The starting design is a 116-residue nanobody (VHH) directed at the phosphocarrier protein NPr from Alphaproteobacteria.

Target sequence: MQDTYSERFEIINEKGLHARAAAKLVETVERYDATAEIFKDGLQACGNSIMGLLMLAASRGTFIDVNTNGNQAKDLSEAIGVLIAARFGEDF

Starting nanobody: QLQLVESGGGLVQAGGSLRLSCTASGSPLYMGWFRQGPGKEREFVAVISWSTGISYYVDSVKGRFTISRDNAKNTLYLQMNSLKSEDTAVYYCAAMTKVTLDGTYWGKGTRVTVSS

This is the structural model for those sequences.
Amino acid sequence: MQDTYSERFEIINEKGLHARAAAKLVETVERYDATAEIFKDGLQACGNSIMGLLMLAASRGTFIDVNTNGNQAKDLSEAIGVLIAARFGEDF
Amino acid sequence: QLQLVESGGGLVQAGGSLRLSCTASGSPLYMGWFRQGPGKEREFVAVISWSTGISYYVDSVKGRFTISRDNAKNTLYLQMNSLKSEDTAVYYCAAMTKVTLDGTYWGKGTRVTVSS
């Protein structure tokens, strides 16, 4: 099954996509039978690469575009949205 | 404008259970619960995707709290079990029509007090 989803999210937690947030994003991606590519301002990172995600420098108030592909592409896209809406489990 | 009405707060003994409800006037993408304890900043508790039911919890409530929704009634729930005194807070329903800083709507809050 070949599914592709695209969603756009604003980073809403105070610390942005820093090391702990990136680690939670990688953990989320690795739970699904799908892949994610994340784009910010012309930069691209694999959703399973902590170093790649950190290089996006996605601070609070910036936008990322998330493309998911695979058998669980929709579920992964939704799980990423949930994680961002949860501020990566952070207080702010 | 999306309106949110919470209910179900109250006083409960430690170890007890309580169920919060939140009725929404529209159809959000995500809904969730936040809480603010005495003298503390508001903190995330749980969130659910409205369409899929995929959910996420803060570590401190995993295994004790369950977020759920009834799409037909446009109502969000939080089942809180094994309550602890540190769960004492005003609980706020939140809804997101988009995942953006200005896409979040908040309820007025419902108080939960857990006595030891």

All structures and binding changes here are computed predictions, with nothing measured in the lab. Residues are numbered sequentially along each chain, not by an antibody scheme.

The nanobody sits along the target helix that runs from Lys74 to Ala86. Binder Ser49 hydrogen-bonds to target Glu78, while binder Tyr30, Phe44, Val47, Thr52, Ile54, Tyr56 and Met96 cover the helix. Binder Val99 touches both the helix and a neighbouring strand, pairing its backbone with that of target Glu10. Each step modifies the baseline, meaning the best design so far.

## Step 1: Leu29Lys

Should Leu29Lys be avoided? No, it boosts predicted binding greatly. Binder Leu29 has no steady contact with the target, whereas Lys29 forms a salt bridge with Glu7 on the target strand. Binder Val99 also gains contact with target Gly81 and Ala85, although binder Leu101 leaves target Arg60. The likely benefit is that an idle side chain now supplies a complementary charge. Lys29 joins the baseline.

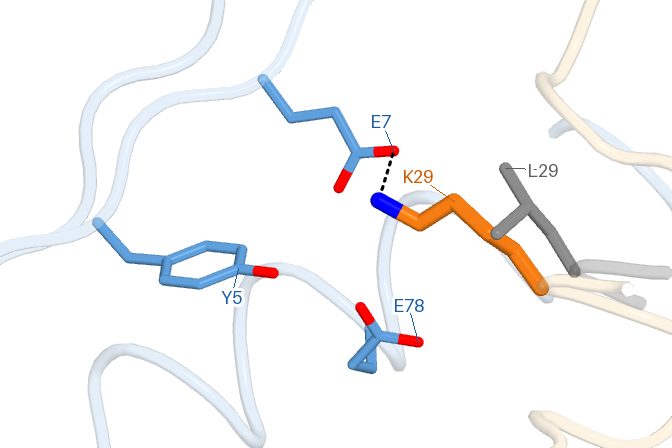
Leu29Lys, with the old side chain in gray, the new one in orange, and target Tyr5, Glu7 and Glu78 in blue. Here and below, any dashes link polar atoms that lie close in one sampled model; the discussion ignores those that don't recur across predictions.

## Step 2: Ser49Asn

Is Ser49Asn likely to gain or lose affinity? It is predicted to lose affinity. The serine's hydrogen bond to target Glu78 disappears, and the asparagine only grazes target Val82. Contacts shift elsewhere too, with binder Val47 leaving Val82 and binder Thr52 no longer resting against Glu78. The larger amide probably fits poorly this close to the helix, and the baseline stands.

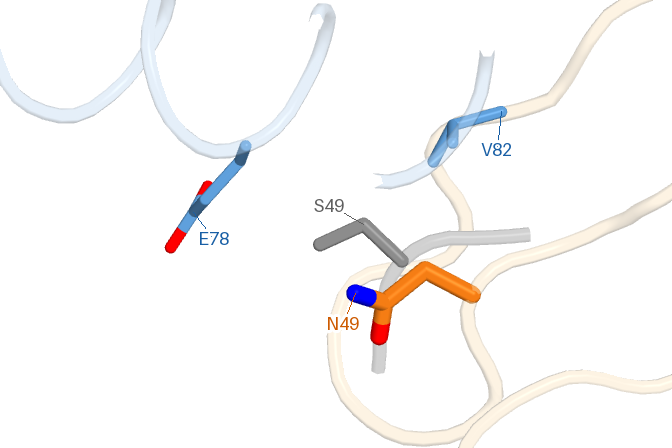
Ser49Asn beside target Glu78 and Val82.

## Step 3: Ser49Ala

Is Ser49Ala an improvement or a regression over the baseline? It is a predicted improvement. Alanine gives up the hydrogen bond to target Glu78 and rests against that residue instead. New hydrogen bonds join binder Tyr30 to target Glu7, binder Ser51 to target Lys74 and, through the backbone, binder Thr52 to Glu78. A small side chain may let the surrounding loops settle, repaying the lost bond. Ala49 is carried forward with Lys29.

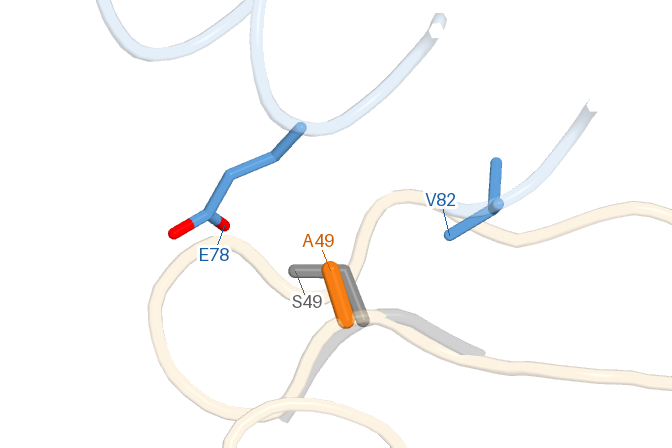
Ser49Ala beside target Glu78 and Val82.

## Step 4: Lys98Arg

Should the Lys98Arg variant bind worse than the baseline? No, it is expected to bind about the same. Neither side chain makes steady contact with the target, and both are positive, so the interface has little to respond to. The baseline keeps Lys98.

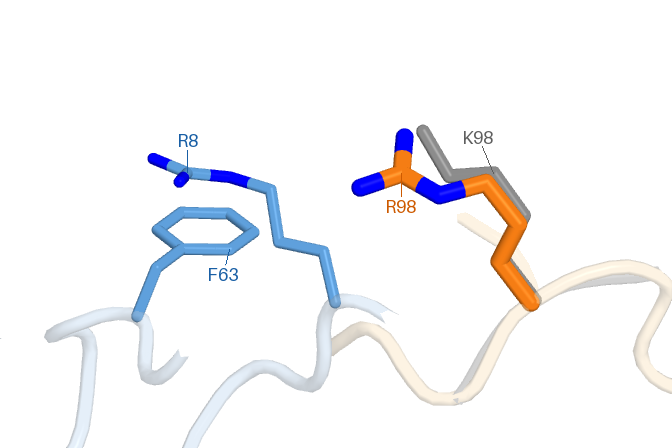
Lys98Arg shown with target Arg8 and Phe63.

## Step 5: Thr100Val and Leu101Ala

Do Thr100Val and Leu101Ala together make a weaker binder? Yes, a far weaker one in the prediction. Binder Val100 touches target Glu10 as the threonine does, and Ala101 keeps the backbone hydrogen bond to Glu10 but loses the leucine's contact with target Ile12. Among other losses, binder Val99 leaves target Gly81 and binder Tyr56 leaves target Gly89. The loop may sit less well, but the cost cannot be assigned to either substitution. Neither is kept.

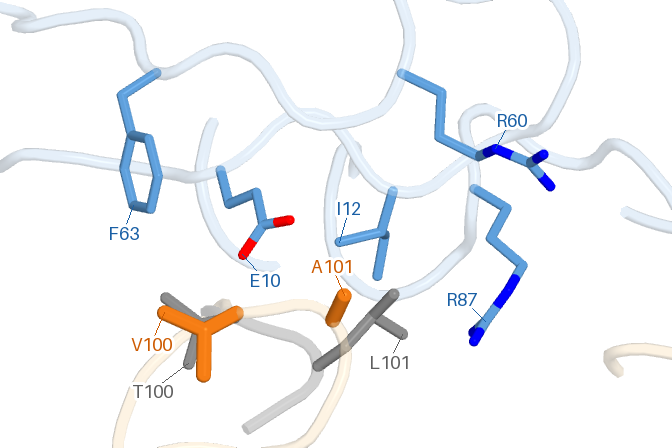
Thr100Val and Leu101Ala with target Glu10, Ile12, Arg60, Phe63 and Arg87.

## Step 6: Ala49His

True or false: with Ala49His, the nanobody no longer binds as well as the baseline? True, its modelled binding is much poorer. Histidine still touches target Glu78 and also reaches Val82, yet the hydrogen bonds from binder Tyr30 to target Glu7 and from binder Ser51 to target Lys74 vanish. The ring plausibly props the nearby loops away from their partners. Ala49 stays.

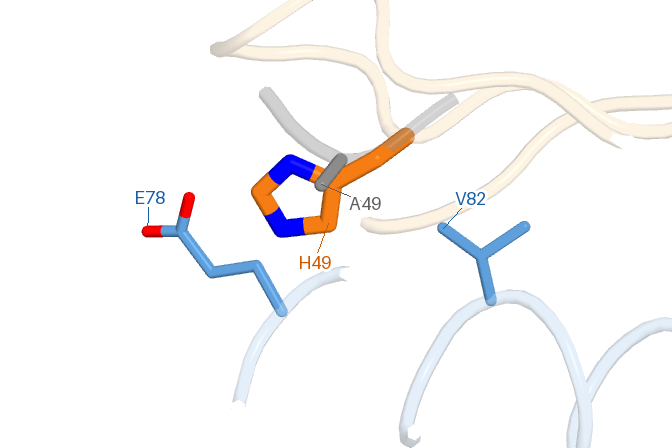
Ala49His beside target Glu78 and Val82.

## Step 7: Thr52Arg and Val99Phe

Should the pairing of Thr52Arg and Val99Phe be avoided? Yes, predicted binding drops sharply. Binder Arg52 gains a salt bridge with target Asp75, but loses a hydrogen bond to Glu78 and brings its positive charge close to target Lys74. Binder Phe99 keeps its hold on target Phe9 and Glu10, but trades the valine's contacts with Gly81, Ile84 and Ala85 for contact with Glu7.

Binder Lys29 and Tyr30 lose their bonds to Glu7, and Ser51 loses its bond to Lys74. Charge repulsion and crowding could both contribute, and this step cannot separate them. The baseline is unchanged.

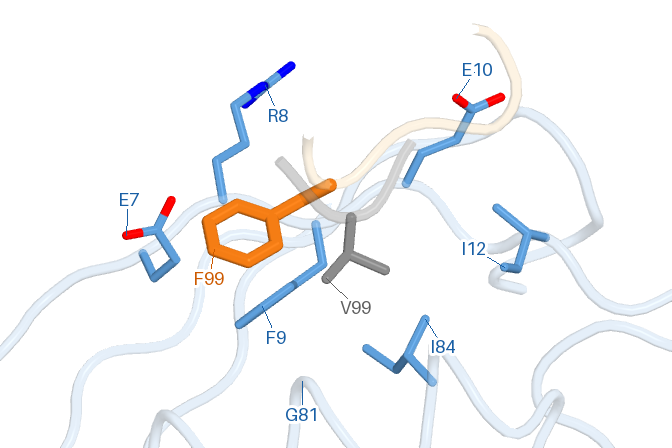
Val99Phe with target Glu7, Arg8, Phe9, Glu10, Ile12, Gly81 and Ile84.

## Step 8: Ile48Val

Is Ile48Val likely to gain or lose affinity? Probably neither, as computed affinity holds. Isoleucine and valine both just brush target Val82, so trimming a methyl group seems to matter little here. The baseline keeps Ile48.

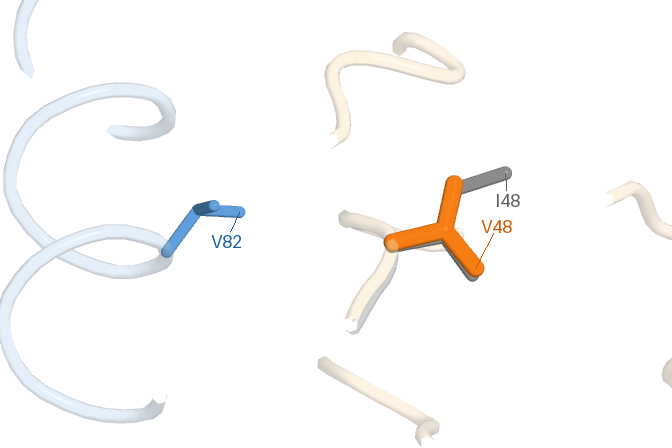
Ile48Val shown with target Val82.

## Step 9: Ala49Val and Ile54Phe

Is the variant with Ala49Val and Ile54Phe an improvement or a regression? It is a large predicted regression. In the baseline, binder Ala49 meets target Glu78, and binder Ile54 nestles against target Tyr32, Asp75 and Ala79. The variant cannot be placed reliably on the target, so its contacts are unknown. Both substitutions add bulk facing the helix, which may spoil the fit, but this step alone singles out neither. Both are dropped.

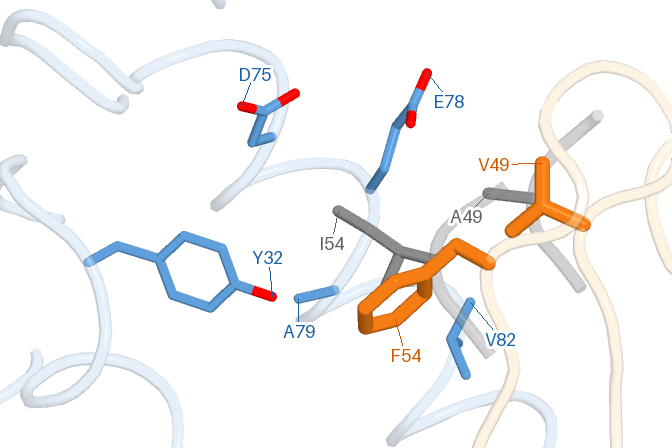
Ala49Val and Ile54Phe with target Tyr32, Asp75, Glu78, Ala79 and Val82.

## Step 10: Val99Tyr

Should the Val99Tyr variant bind worse than the baseline? Yes, it is expected to bind far worse. Like the phenylalanine in step 7, tyrosine keeps target Phe9 and the backbone pairing with Glu10, but leaves Gly81, Ile84 and Ala85 and lies against Glu7. Again, binder Lys29 and Tyr30 lose their bonds to Glu7, and binder Ser51 switches from target Lys74 to Glu78.

This time binder Thr52 is untouched, which suggests that an aromatic ring at position 99 is enough to disrupt these polar contacts. Val99 stays.

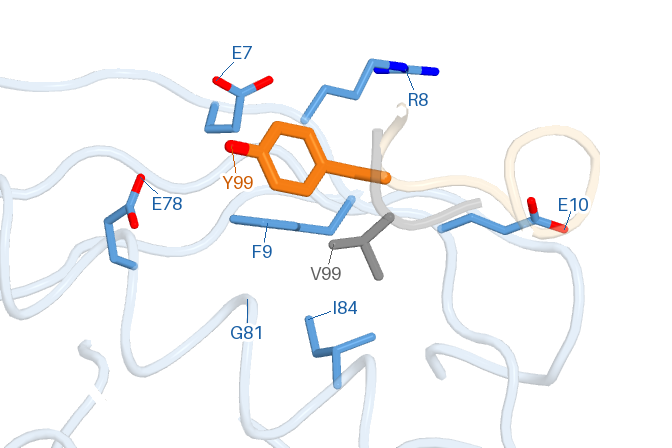
Val99Tyr with target Glu7, Arg8, Phe9, Glu10, Glu78, Gly81 and Ile84.

## Step 11: Tyr56Gln

Does Tyr56Gln make this a weaker binder? Yes, it is predicted to be weaker. The tyrosine spreads across target Val82, Leu83, Ala86 and Gly89, while glutamine retains only Val82 and Ala86. A broad ring probably covers this largely nonpolar patch better than a flexible polar chain does. Tyr56 is retained.

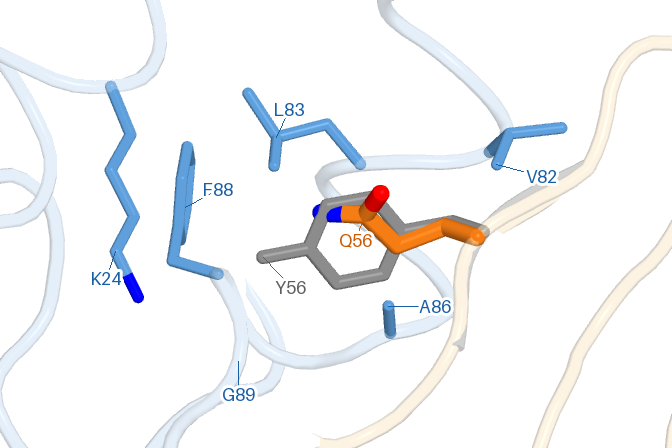
Tyr56Gln with target Lys24, Val82, Leu83, Ala86, Phe88 and Gly89.

## Step 12: Ile54Phe

True or false: with Ile54Phe alone, the nanobody binds less well than the baseline? True, and by a wide predicted margin. As in step 9, no trustworthy arrangement of the complex emerges, so there is nothing to compare with the isoleucine's contacts at target Tyr32, Asp75 and Ala79. The rigid ring may be too large for that site. Ile54Phe is thus sufficient for a loss like that of step 9, leaving the effect of Ala49Val unknown. Ile54 stays.

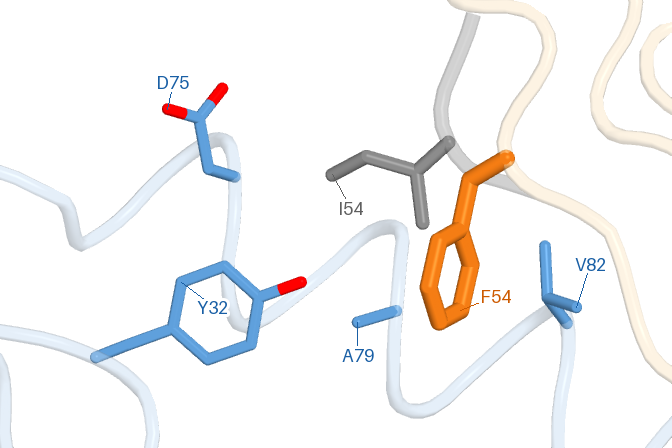
Ile54Phe with target Tyr32, Asp75, Ala79 and Val82.

## Step 13: Leu101Lys

Should Leu101Lys be avoided? Yes, modelled binding drops. Lysine preserves the backbone hydrogen bond to target Glu10 but loses the leucine's contact with target Ile12. A charged chain may suit this spot less well than a sizeable nonpolar one, though the lost contact need not be the whole explanation. The baseline keeps Leu101.

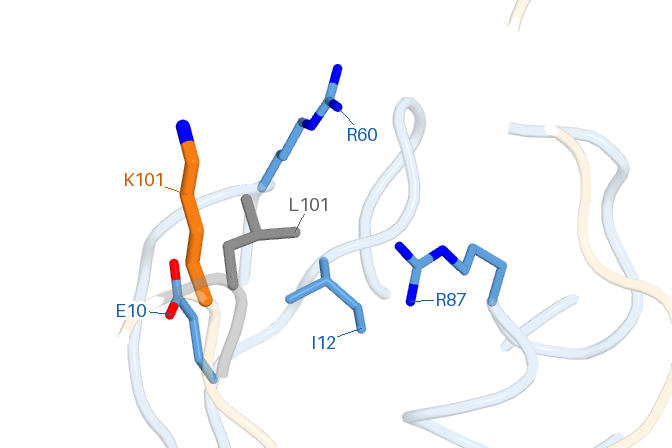
Leu101Lys with target Glu10, Ile12, Arg60 and Arg87.

## Step 14: Ala49Lys

Is Ala49Lys likely to gain or lose affinity? It is predicted to lose a great deal. Alanine rests against target Glu78, but lysine only skims Glu78 and Val82 and forms no salt bridge. Binder Tyr30 loses its hydrogen bond to target Glu7, and binder Val47 leaves Val82. As with asparagine and histidine, size seems to be the obstacle, even with an opposite charge nearby. Ala49 remains.

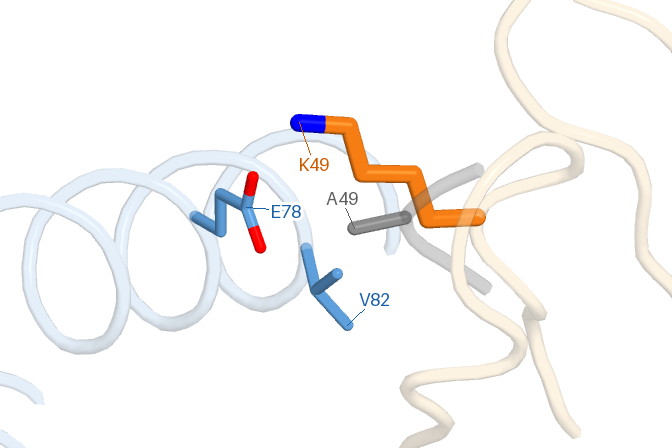
Ala49Lys beside target Glu78 and Val82.

## Step 15: Lys98Arg and Thr100Gly

Is the variant with Lys98Arg and Thr100Gly an improvement or a regression? It is a predicted improvement. Binder Arg98, like the lysine, has no steady target contact. Where binder Thr100 leans on target Glu10, glycine only brushes Glu10 and Ile12. Binder Tyr30 now lies against target Glu7 and Glu78, while some contacts lapse, including that of binder Leu101 with Ile12.

Lys98Arg alone is neutral in step 4, which points to Thr100Gly, by itself or in concert with the arginine. Glycine may let the loop adopt a better shape, but the contacts do not clearly explain the gain. Both substitutions join the baseline.

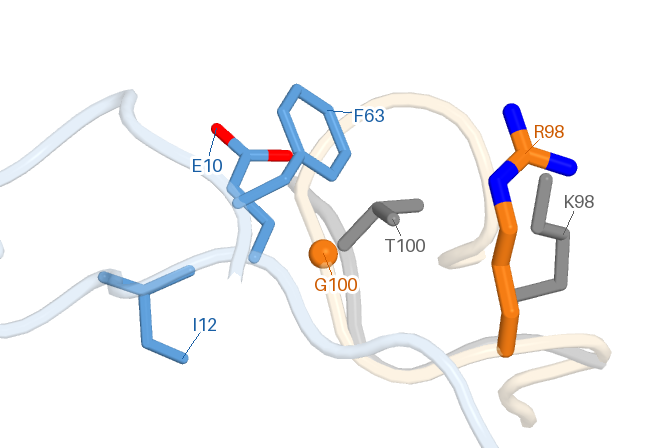
Lys98Arg and Thr100Gly with target Glu10, Ile12 and Phe63.

## Step 16: Thr52Tyr

Should the Thr52Tyr variant bind worse than the new baseline? Yes, it is computed to bind much worse. Threonine touches target Asp75 and hydrogen-bonds to Glu78. Tyrosine gives up those interactions to lie against target Lys74 and Glu78, hydrogen-bonding to Lys74. Despite some gains elsewhere, binder Tyr30 loses its hold on target Glu7 and Glu78. The compact threonine probably anchors this loop in a way the ring cannot, and it stays.

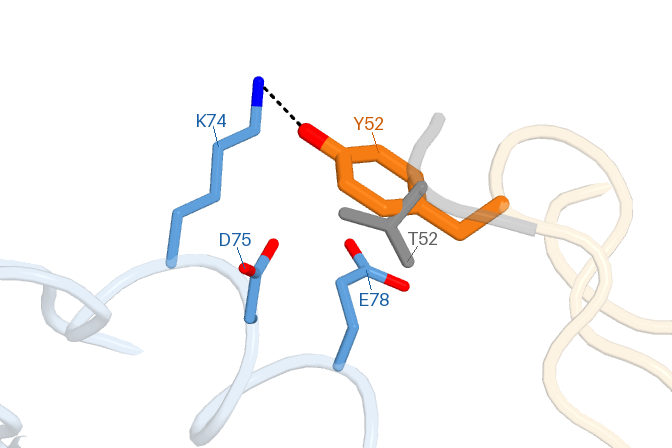
Thr52Tyr with target Lys74, Asp75 and Glu78.

## The resulting design

The best design is that of step 15, carrying Leu29Lys, Ser49Ala, Lys98Arg and Thr100Gly. It is predicted to bind far better than the start, and its interface is modelled with confidence.

Final nanobody: QLQLVESGGGLVQAGGSLRLSCTASGSPKYMGWFRQGPGKEREFVAVIAWSTGISYYVDSVKGRFTISRDNAKNTLYLQMNSLKSEDTAVYYCAAMTRVGLDGTYWGKGTRVTVSS

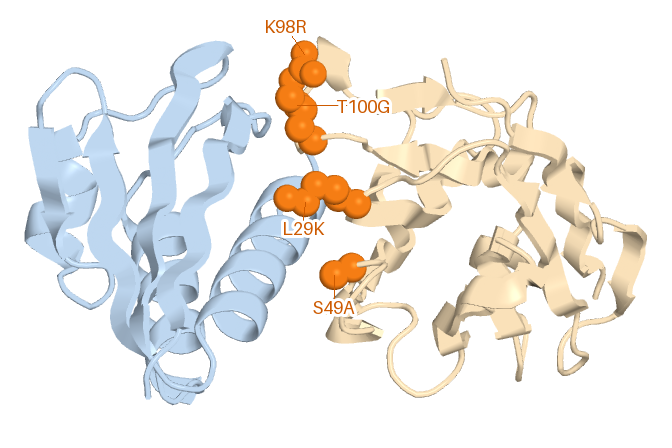
The final complex, with the target in pale blue, the binder in pale orange and the side chains that differ from the start as orange spheres.

## What this target wants from a binder

The predictions favor a binder that holds the target's helix and neighbouring strand together. At the strand, they favor a positive side chain at binder position 29, where lysine joins Tyr30 in engaging target Glu7. Compact, nonpolar Val99 on the binder bridges strand and helix. Next to it, glycine at 100 is favored, at least alongside Arg98, and leucine at 101 does better than lysine.

Along the helix, the predictions favor close fit: tiny alanine at binder position 49, threonine at 52 to hydrogen-bond with target Glu78, branched isoleucine at 54, and tyrosine at 56 over the nonpolar patch around target Leu83.

The main thing they argue against is added bulk, namely asparagine, histidine or lysine at binder position 49 and aromatic rings at 52, 54 or 99. In these models, a larger side chain often wins a contact of its own while costing its neighbours their bonds to target Glu7 or Lys74.